Recognition of ApaG by an antibody Fv

The site on protein ApaG from Shewanella denitrificans posed a problem of mixed chemistry. Its strands and loops placed aliphatic side chains among charges, amides and exposed backbone, so a binder had to cover nonpolar surface while replacing the water around polar groups. All structures and binding outcomes here were computed by a structure prediction model, and none was measured experimentally.

Target sequence: MSFPIDSIKIKVESHFLAQQSSLLEGKYVFSYTVTIVNLSDINVTLKSRHWIITDANGAESQVKGPGVVGETPTIAPNNAYQYTSGTVFETPVGFMHGRYTMESGLGETFEASIPSFRLAMPGVMQ

Starting Fv, numbered sequentially along each chain: VH: QITLKESGPTLVKPTQTLTLTCTVSGFSLTSSHINWIRQPPGKALEWLGVIIYSGSTHYNAAFMSRLTITKDNSKNQVVLTMNNMDPVDTATYYCARLYINPYSLKLDYWGQGTLVTVSS VL: DIQMTQSPSSLSASVGDRVTITCKASQDIYTLLAWYQQKPGKAPKLLIYDASKRFTGVPDRFSGSGYGTDFTFTISSLQPEDIATYFCQQMLKSPWTFGQGTKLEIK

Computed backbone of the complex, before any changes:
Amino acid sequence: MSFPIDSIKIKVESHFLAQQSSLLEGKYVFSYTVTIVNLSDINVTLKSRHWIITDANGAESQVKGPGVVGETPTIAPNNAYQYTSGTVFETPVGFMHGRYTMESGLGETFEASIPSFRLAMPGVMQ
Amino acid sequence: QITLKESGPTLVKPTQTLTLTCTVSGFSLTSSHINWIRQPPGKALEWLGVIIYSGSTHYNAAFMSRLTITKDNSKNQVVLTMNNMDPVDTATYYCARLYINPYSLKLDYWGQGTLVTVSS
Amino acid sequence: DIQMTQSPSSLSASVGDRVTITCKASQDIYTLLAWYQQKPGKAPKLLIYDASKRFTGVPDRFSGSGYGTDFTFTISSLQPEDIATYFCQQMLKSPWTFGQGTKLEIK
Repeated sequence: MSFPIDSIKIKVESHFLAQQSSLLEGKYVFSYTVTIVNLSDINVTLKSRHWIITDANGAESQVKGPGVVGETPTIAPNNAYQYTSGTVFETPVGFMHGRYTMESGLGETFEASIPSFRLAMPGVMQ
Repeated sequence: QITLKESGPTLVKPTQTLTLTCTVSGFSLTSSHINWIRQPPGKALEWLGVIIYSGSTHYNAAFMSRLTITKDNSKNQVVLTMNNMDPVDTATYYCARLYINPYSLKLDYWGQGTLVTVSS
Repeated sequence: DIQMTQSPSSLSASVGDRVTITCKASQDIYTLLAWYQQKPGKAPKLLIYDASKRFTGVPDRFSGSGYGTDFTFTISSLQPEDIATYFCQQMLKSPWTFGQGTKLEIK
């Protein structure tokens, strides 16, 4: 039986961190907060992340690693998990998307897509 | 226009089974999730359970032995069934939409509620 | 289950006053908290979700803040139509639980 991947819902919100940014140095610091909701009937465990990051100049970078914020959380049915992390851009606008590698309570490994979201300094119209 | 409306009996005798129907309009049950929530007179709201877009259900453990939620996507109806009613189950029963997308997680629209009285 | 405790249980204030209601969760719920308004005989209406985001059509005098266990709901300038009971709700863990409510009255 295949795990119903559509039952994993991912929400992302970003914030510009003005105090940690330096516009003169071209340093634009953002936080992003991810909420993962498990609508399935089975526990799921987040094993690893893969981020694809694109700045306003079209430069792309990738981040892969185990867990998130030092954790490999297990999310019970109808529960959520939330974490906040950061990123630094050389442009005032950028984009992120990616996937999590997850494991069901029955041992099936699958990937949950992270929806693309925009990170922008307030007032930027790009 | 998004609407939800609860319908069913307003008076039930102890031990009987309550059946309530939530009829929805302005959105599809194939891409949304419907919760049942009740409010005993003068008391806090109690979450009973949810039926998600796929038809899978999650129940409050305190009620799950006697609670069933089903739906008919083509009729825009979600049905709550609660067995073995007791006077303490007297409450206003609401259905509410859980909306989840990449930007939000919220119970955004609620039905007007229906008062169910359990007495002899 | 996660307990949601509101303070105060009731509140009396004048039109134009700043009103503050607090909600405390028994464990860390991050930002997964909503605020509702309920008028007598009516269904709850969503005001604030994700601790601080105003739902569509909600006047900007309503606001929320907080993270973790301590949350605040504010009406910046109380209006006559704001007479209602206000309550919070956590959306982190099943079962989703609600605060007991705060009844707001006009002096």

At the start, heavy-chain I52, I100 and L105 covered a patch formed by target K9, K11, V37 and L39. Light-chain D50 and K53 formed salt bridges with target K11 and E13, while the light-chain CDR-L1 and CDR-L3 loops followed the target from N78 to Q82. Each candidate was made from the best design so far, the incumbent, and compared with it.

1. Heavy-chain Y103W with light-chain T31H ranked far worse than the starting design. In CDR-H3, Y103 had only grazed target K11, whereas T31 in CDR-L1 had hydrogen-bonded to target Q82 through backbone and side chain. Both replacements were bulkier, but the candidate could not be placed reliably, so the cause remained unknown.

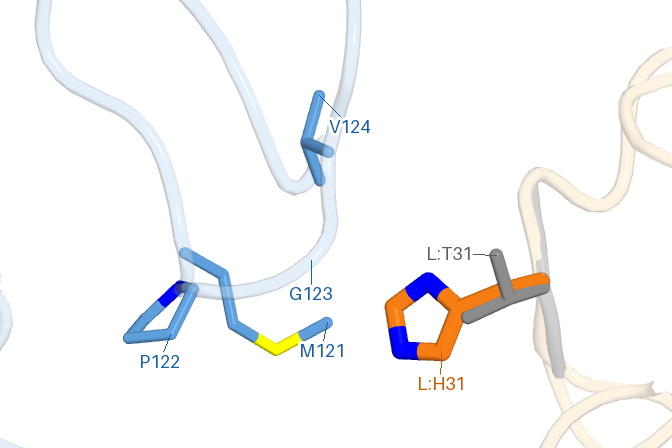
Light-chain T31H with target M121, P122, G123 and V124, the old binder overlaid on the new pose (old side chain gray, new orange, target blue). In every panel, a dashed line is a polar contact in that particular model; the text follows the consensus of the predictions, so the two can differ.

2. Predicted binding was greatly reduced by heavy-chain L105V with light-chain D50E. L105 in CDR-H3 had rested against target K11 and V37, and D50 in CDR-L2 had paired with that same lysine. Shortening one side chain and lengthening the other may have spoiled the fit around it, although no dependable pose emerged to show this.

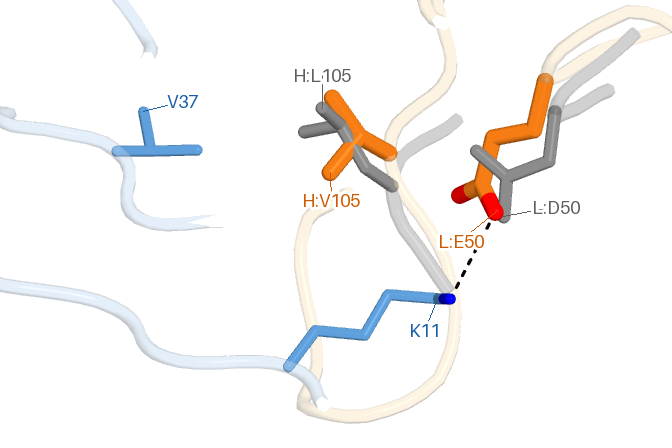
Light-chain D50E and heavy-chain L105V with target K11 and V37.

3. Heavy-chain H58N/L105M scored far below the incumbent. H58 in CDR-H2 had hydrogen-bonded to the backbone of target L39 and lain against target N78. Asparagine offered polarity without a ring, and methionine was more flexible than leucine, but the modelled complex was too uncertain to implicate either.

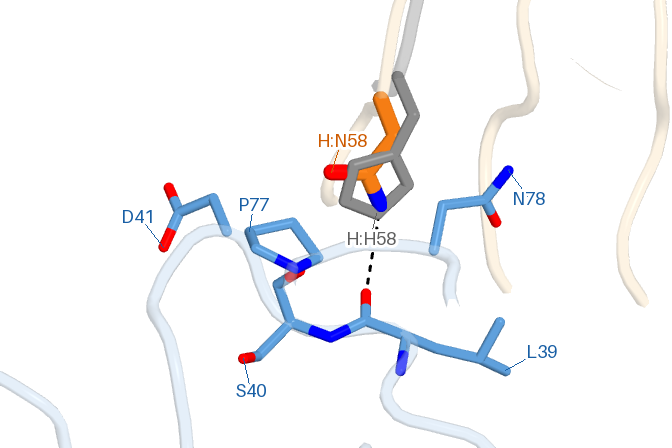
Heavy-chain H58N with target L39, S40, D41, P77 and N78.

4. With heavy-chain H58F and light-chain D50Q, computed binding went down sharply. Phenylalanine lacked the ring nitrogens needed to bond to the backbone of target L39, and glutamine lacked the charge that had complemented target K11. Either loss could have mattered, and the new pose was unreliable.

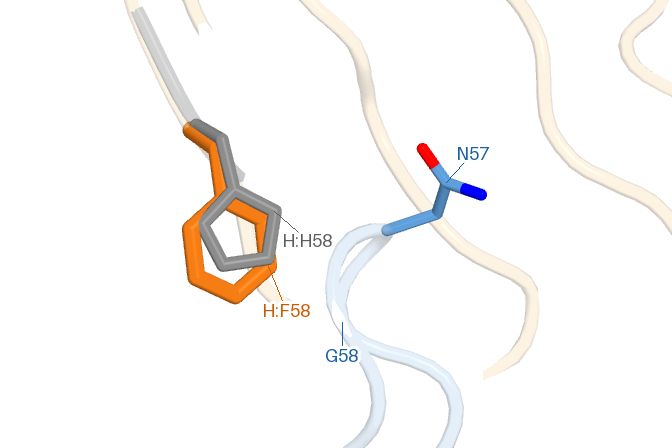
Heavy-chain H58F with target N57 and G58, the old binder overlaid on the new pose.

5. Heavy-chain H33V with light-chain L92H was inferior by the score. Position 33 in CDR-H1 stayed marginal to target L39. In CDR-L3, histidine kept the backbone pairing with target A80 but exchanged leucine's packing for a hydrogen bond. Heavy-chain Y53 also left target D6 and S7 for K9, and new packing elsewhere apparently failed to compensate.

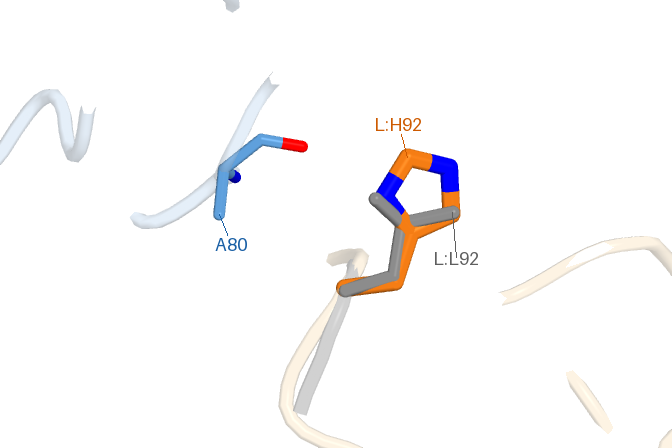
Light-chain L92H with target A80.

6. Light-chain T31N improved predicted binding and gave a new incumbent. Asparagine retained a side-chain hydrogen bond to target Q82, although the bond from the binder's backbone disappeared. An amide, both donor and acceptor, plausibly suited this polar neighborhood, but the contacts alone did not explain the gain.

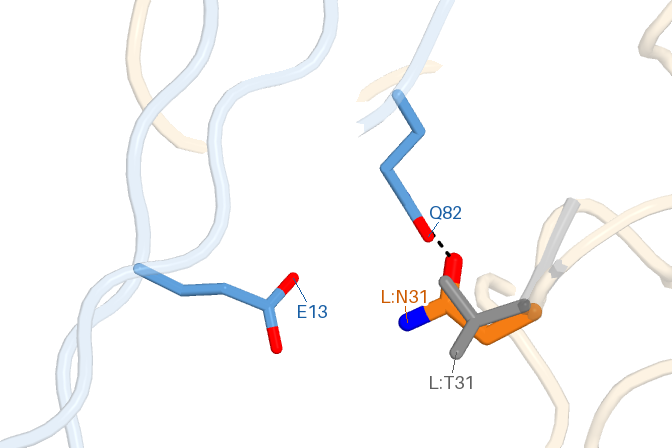
Light-chain T31N with target E13 and Q82.

7. Light-chain L32H/K93S ranked far worse than the new incumbent. L32 had leaned on target T35, and K93 on target N79. Making the first polar and the second short may have removed useful packing, but the model found no trustworthy arrangement.

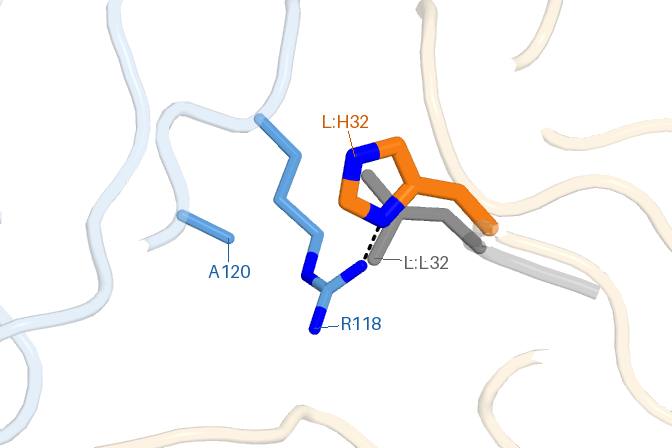
Light-chain L32H with target R118 and A120, the old binder overlaid on the new pose.

8. Light-chain Y30Q/S94L drove computed binding steeply down. Y30 had covered target Y81 and Q82, while the small S94 had fitted against target N78, its backbone bonded to target N79. A lost aromatic face or crowding in CDR-L3 could have been responsible; the pose was too doubtful to tell.

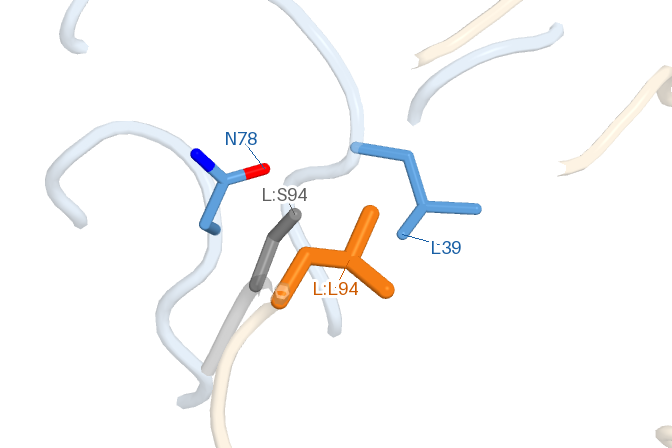
Light-chain S94L with target L39 and N78, the old binder overlaid on the new pose.

9. The single mutation heavy-chain I100E scored far below the incumbent. This CDR-H3 isoleucine had nestled against target K9 and L39. With glutamate, the Fv adopted another pose, in which the residue merely skimmed target S22, L23 and L24. Despite the nearby lysine, the original position appeared to need nonpolar surface more than a countercharge.

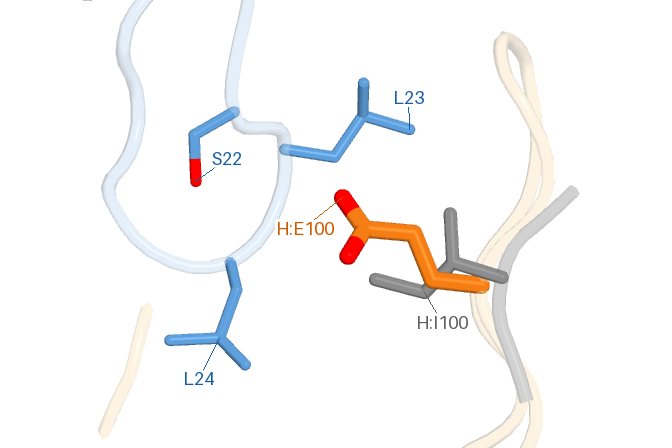
Heavy-chain I100E with target S22, L23 and L24, the old binder overlaid on the new pose.

10. Heavy-chain H58L with light-chain W96Y was greatly inferior by the score. Leucine could not reproduce histidine's hydrogen bond to the backbone of target L39, and W96 in CDR-L3 had made only glancing contact with target N78. Without a credible pose, neither mutation could be singled out.

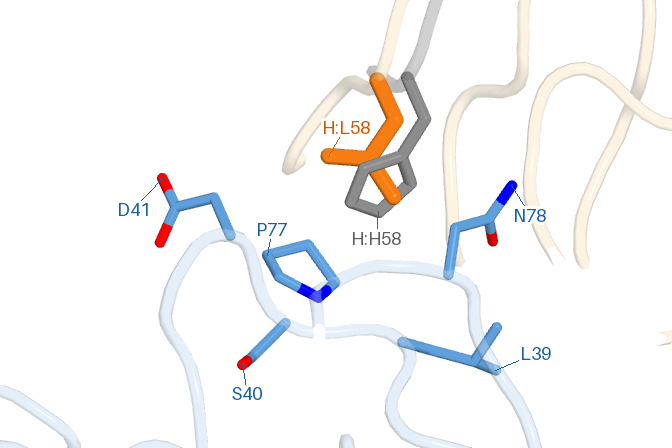
Heavy-chain H58L with target L39, S40, D41, P77 and N78.

11. Heavy-chain I52L/L105R reduced predicted binding severely. The pose changed: position 52 in CDR-H2 moved from target L39 to L24, and position 105 left target K11 and V37 to touch L23 and hydrogen-bond to Y28. Arginine may have been repelled by target K11, though the altered branching at position 52 could also have contributed.

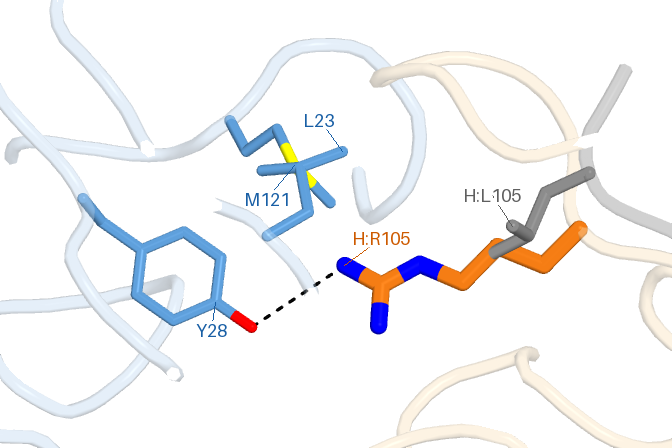
Heavy-chain L105R with target L23, Y28 and M121, the old binder overlaid on the new pose.

12. Heavy-chain P102E with light-chain N31T ranked worse. Glutamate preserved the CDR-H3 backbone bond to target V12 and the contact with target P115, while threonine regained its backbone bond to target Q82. Heavy-chain Y53 traded its packing and backbone bonds at target D6 and S7 for a bond to the D6 side chain. Because N31T undid an earlier gain, glutamate was not necessarily at fault.

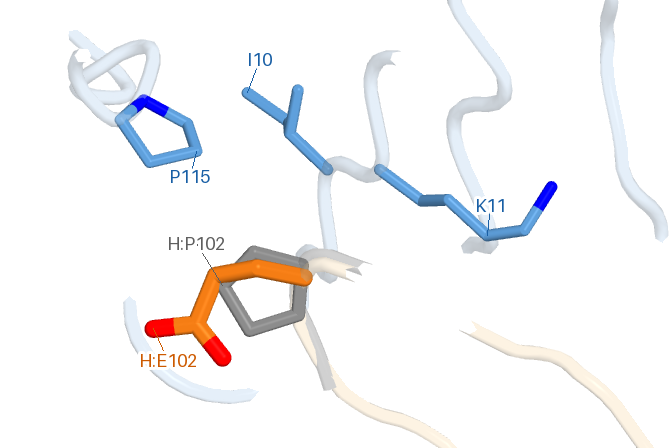
Heavy-chain P102E with target I10, K11 and P115.

13. Computed binding went far down with light-chain D50L/K53R. The original CDR-L2 pair had matched target K11 and E13 charge for charge. Arginine stayed positive, but leucine would have deprived target K11 of its partner, a possible explanation that the uncertain pose could not confirm.

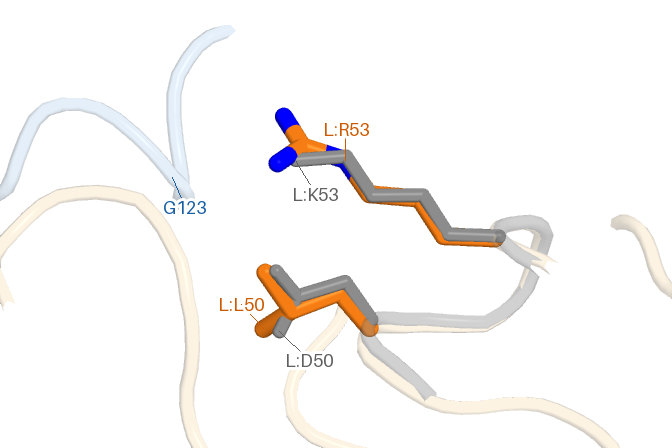
Light-chain D50L/K53R with target G123, the old binder overlaid on the new pose.

14. Heavy-chain V50H/P102A was superior by the score and became the incumbent, retaining light-chain N31. Valine in CDR-H2 had scarcely reached target N78, whereas histidine hydrogen-bonded to it. Alanine kept proline's contacts with target V12 and P115. Heavy-chain H58 also gained packing against target L39 and hydrogen bonds to target D41 and the S40 backbone. This richer network was a plausible source of the gain, though neither mutation was tested alone.

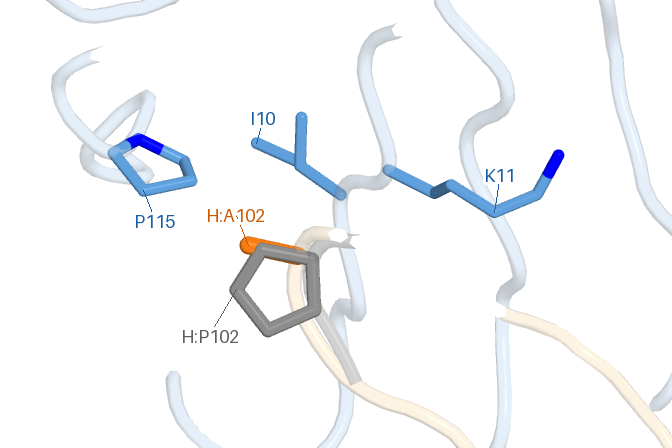
Heavy-chain P102A with target I10, K11 and P115.

15. Heavy-chain N101Q with light-chain Y30N scored far below that incumbent. N101 in CDR-H3 had only brushed target I10 and K11, while Y30 had lain against target Q82. Loss of the ring or a disturbed loop might have accounted for the decline, but the new contacts could not be established.

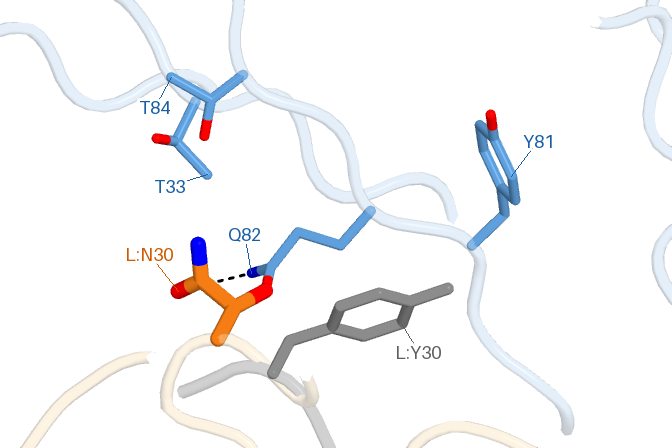
Light-chain Y30N with target T33, Y81, Q82 and T84.

16. Predicted binding was much reduced with heavy-chain H58T/L105I. Threonine gave up histidine's contacts with target L39, S40 and D41 and hardly reached N78. Isoleucine extended its position's packing from target K11 to T35 and V37, and other contacts shifted. The added packing seemingly could not offset the lost polar network.

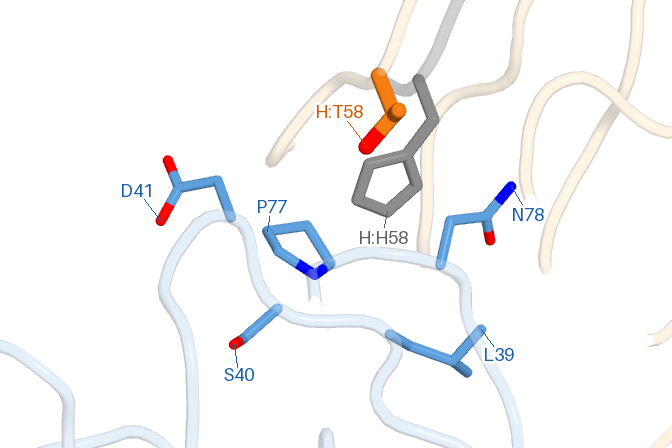
Heavy-chain H58T with target L39, S40, D41, P77 and N78.

17. Heavy-chain L105F with light-chain N31T scored slightly above the incumbent and replaced it. Phenylalanine spanned target K11 and V37, where leucine had by then engaged only K11. Threonine lost a hydrogen bond that asparagine had acquired to target E13, but restored the backbone bond to target Q82. The broad ring may have covered the patch better, although the small gain could not be apportioned.

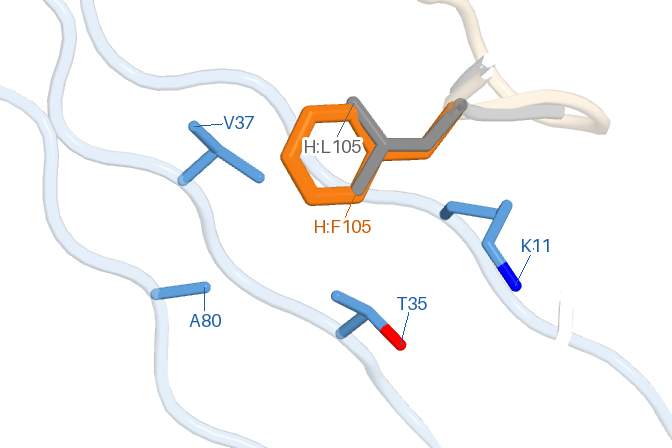
Heavy-chain L105F with target K11, T35, V37 and A80.

Candidate 17 was the best overall, ranking far better than the start with a confidently predicted interface. It carried heavy-chain V50H/P102A/L105F, and its light chain had returned to the starting sequence.

Final Fv: VH: QITLKESGPTLVKPTQTLTLTCTVSGFSLTSSHINWIRQPPGKALEWLGHIIYSGSTHYNAAFMSRLTITKDNSKNQVVLTMNNMDPVDTATYYCARLYINAYSFKLDYWGQGTLVTVSS VL: DIQMTQSPSSLSASVGDRVTITCKASQDIYTLLAWYQQKPGKAPKLLIYDASKRFTGVPDRFSGSGYGTDFTFTISSLQPEDIATYFCQQMLKSPWTFGQGTKLEIK

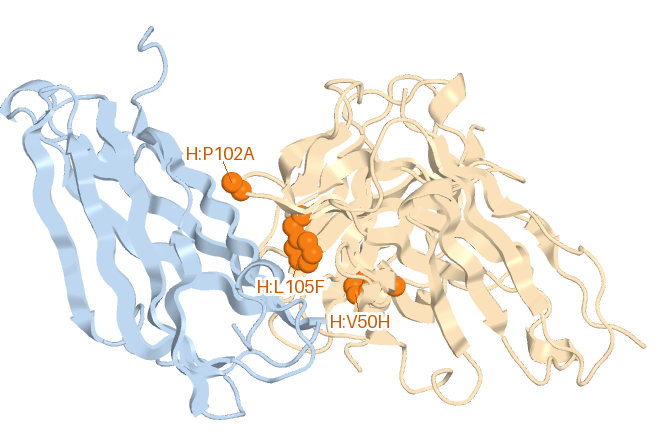
The final complex, with the target pale blue, the binder pale orange and side chains that differ from the start as orange spheres.

The predictions favored a nonpolar center, with heavy-chain I52, I100 and F105 covering target V37, L39 and the lysines K9 and K11. Beside it, they favored hydrogen-bonding rings: heavy-chain H50 toward target N78, and heavy-chain H58 toward the target loop from L39 to D41. Heavy-chain Y53 held the target backbone at D6 and S7. Backbone pairing joined heavy-chain position 102 to target V12 with every side chain tried, and light-chain L92 to target A80.

On the light chain, the preferred designs kept D50 and K53 opposite target K11 and E13, aromatic Y30 and a small polar residue at 31 against target Q82, leucines at 32 and 92, and K93 and S94 along target N78 and N79. The clearest thing to avoid was an acidic residue at heavy-chain 100. The predictions also disfavored every candidate that replaced heavy-chain H58, light-chain D50 or light-chain Y30, or put valine, methionine, isoleucine or arginine at heavy-chain 105, although all of that evidence came from paired mutations.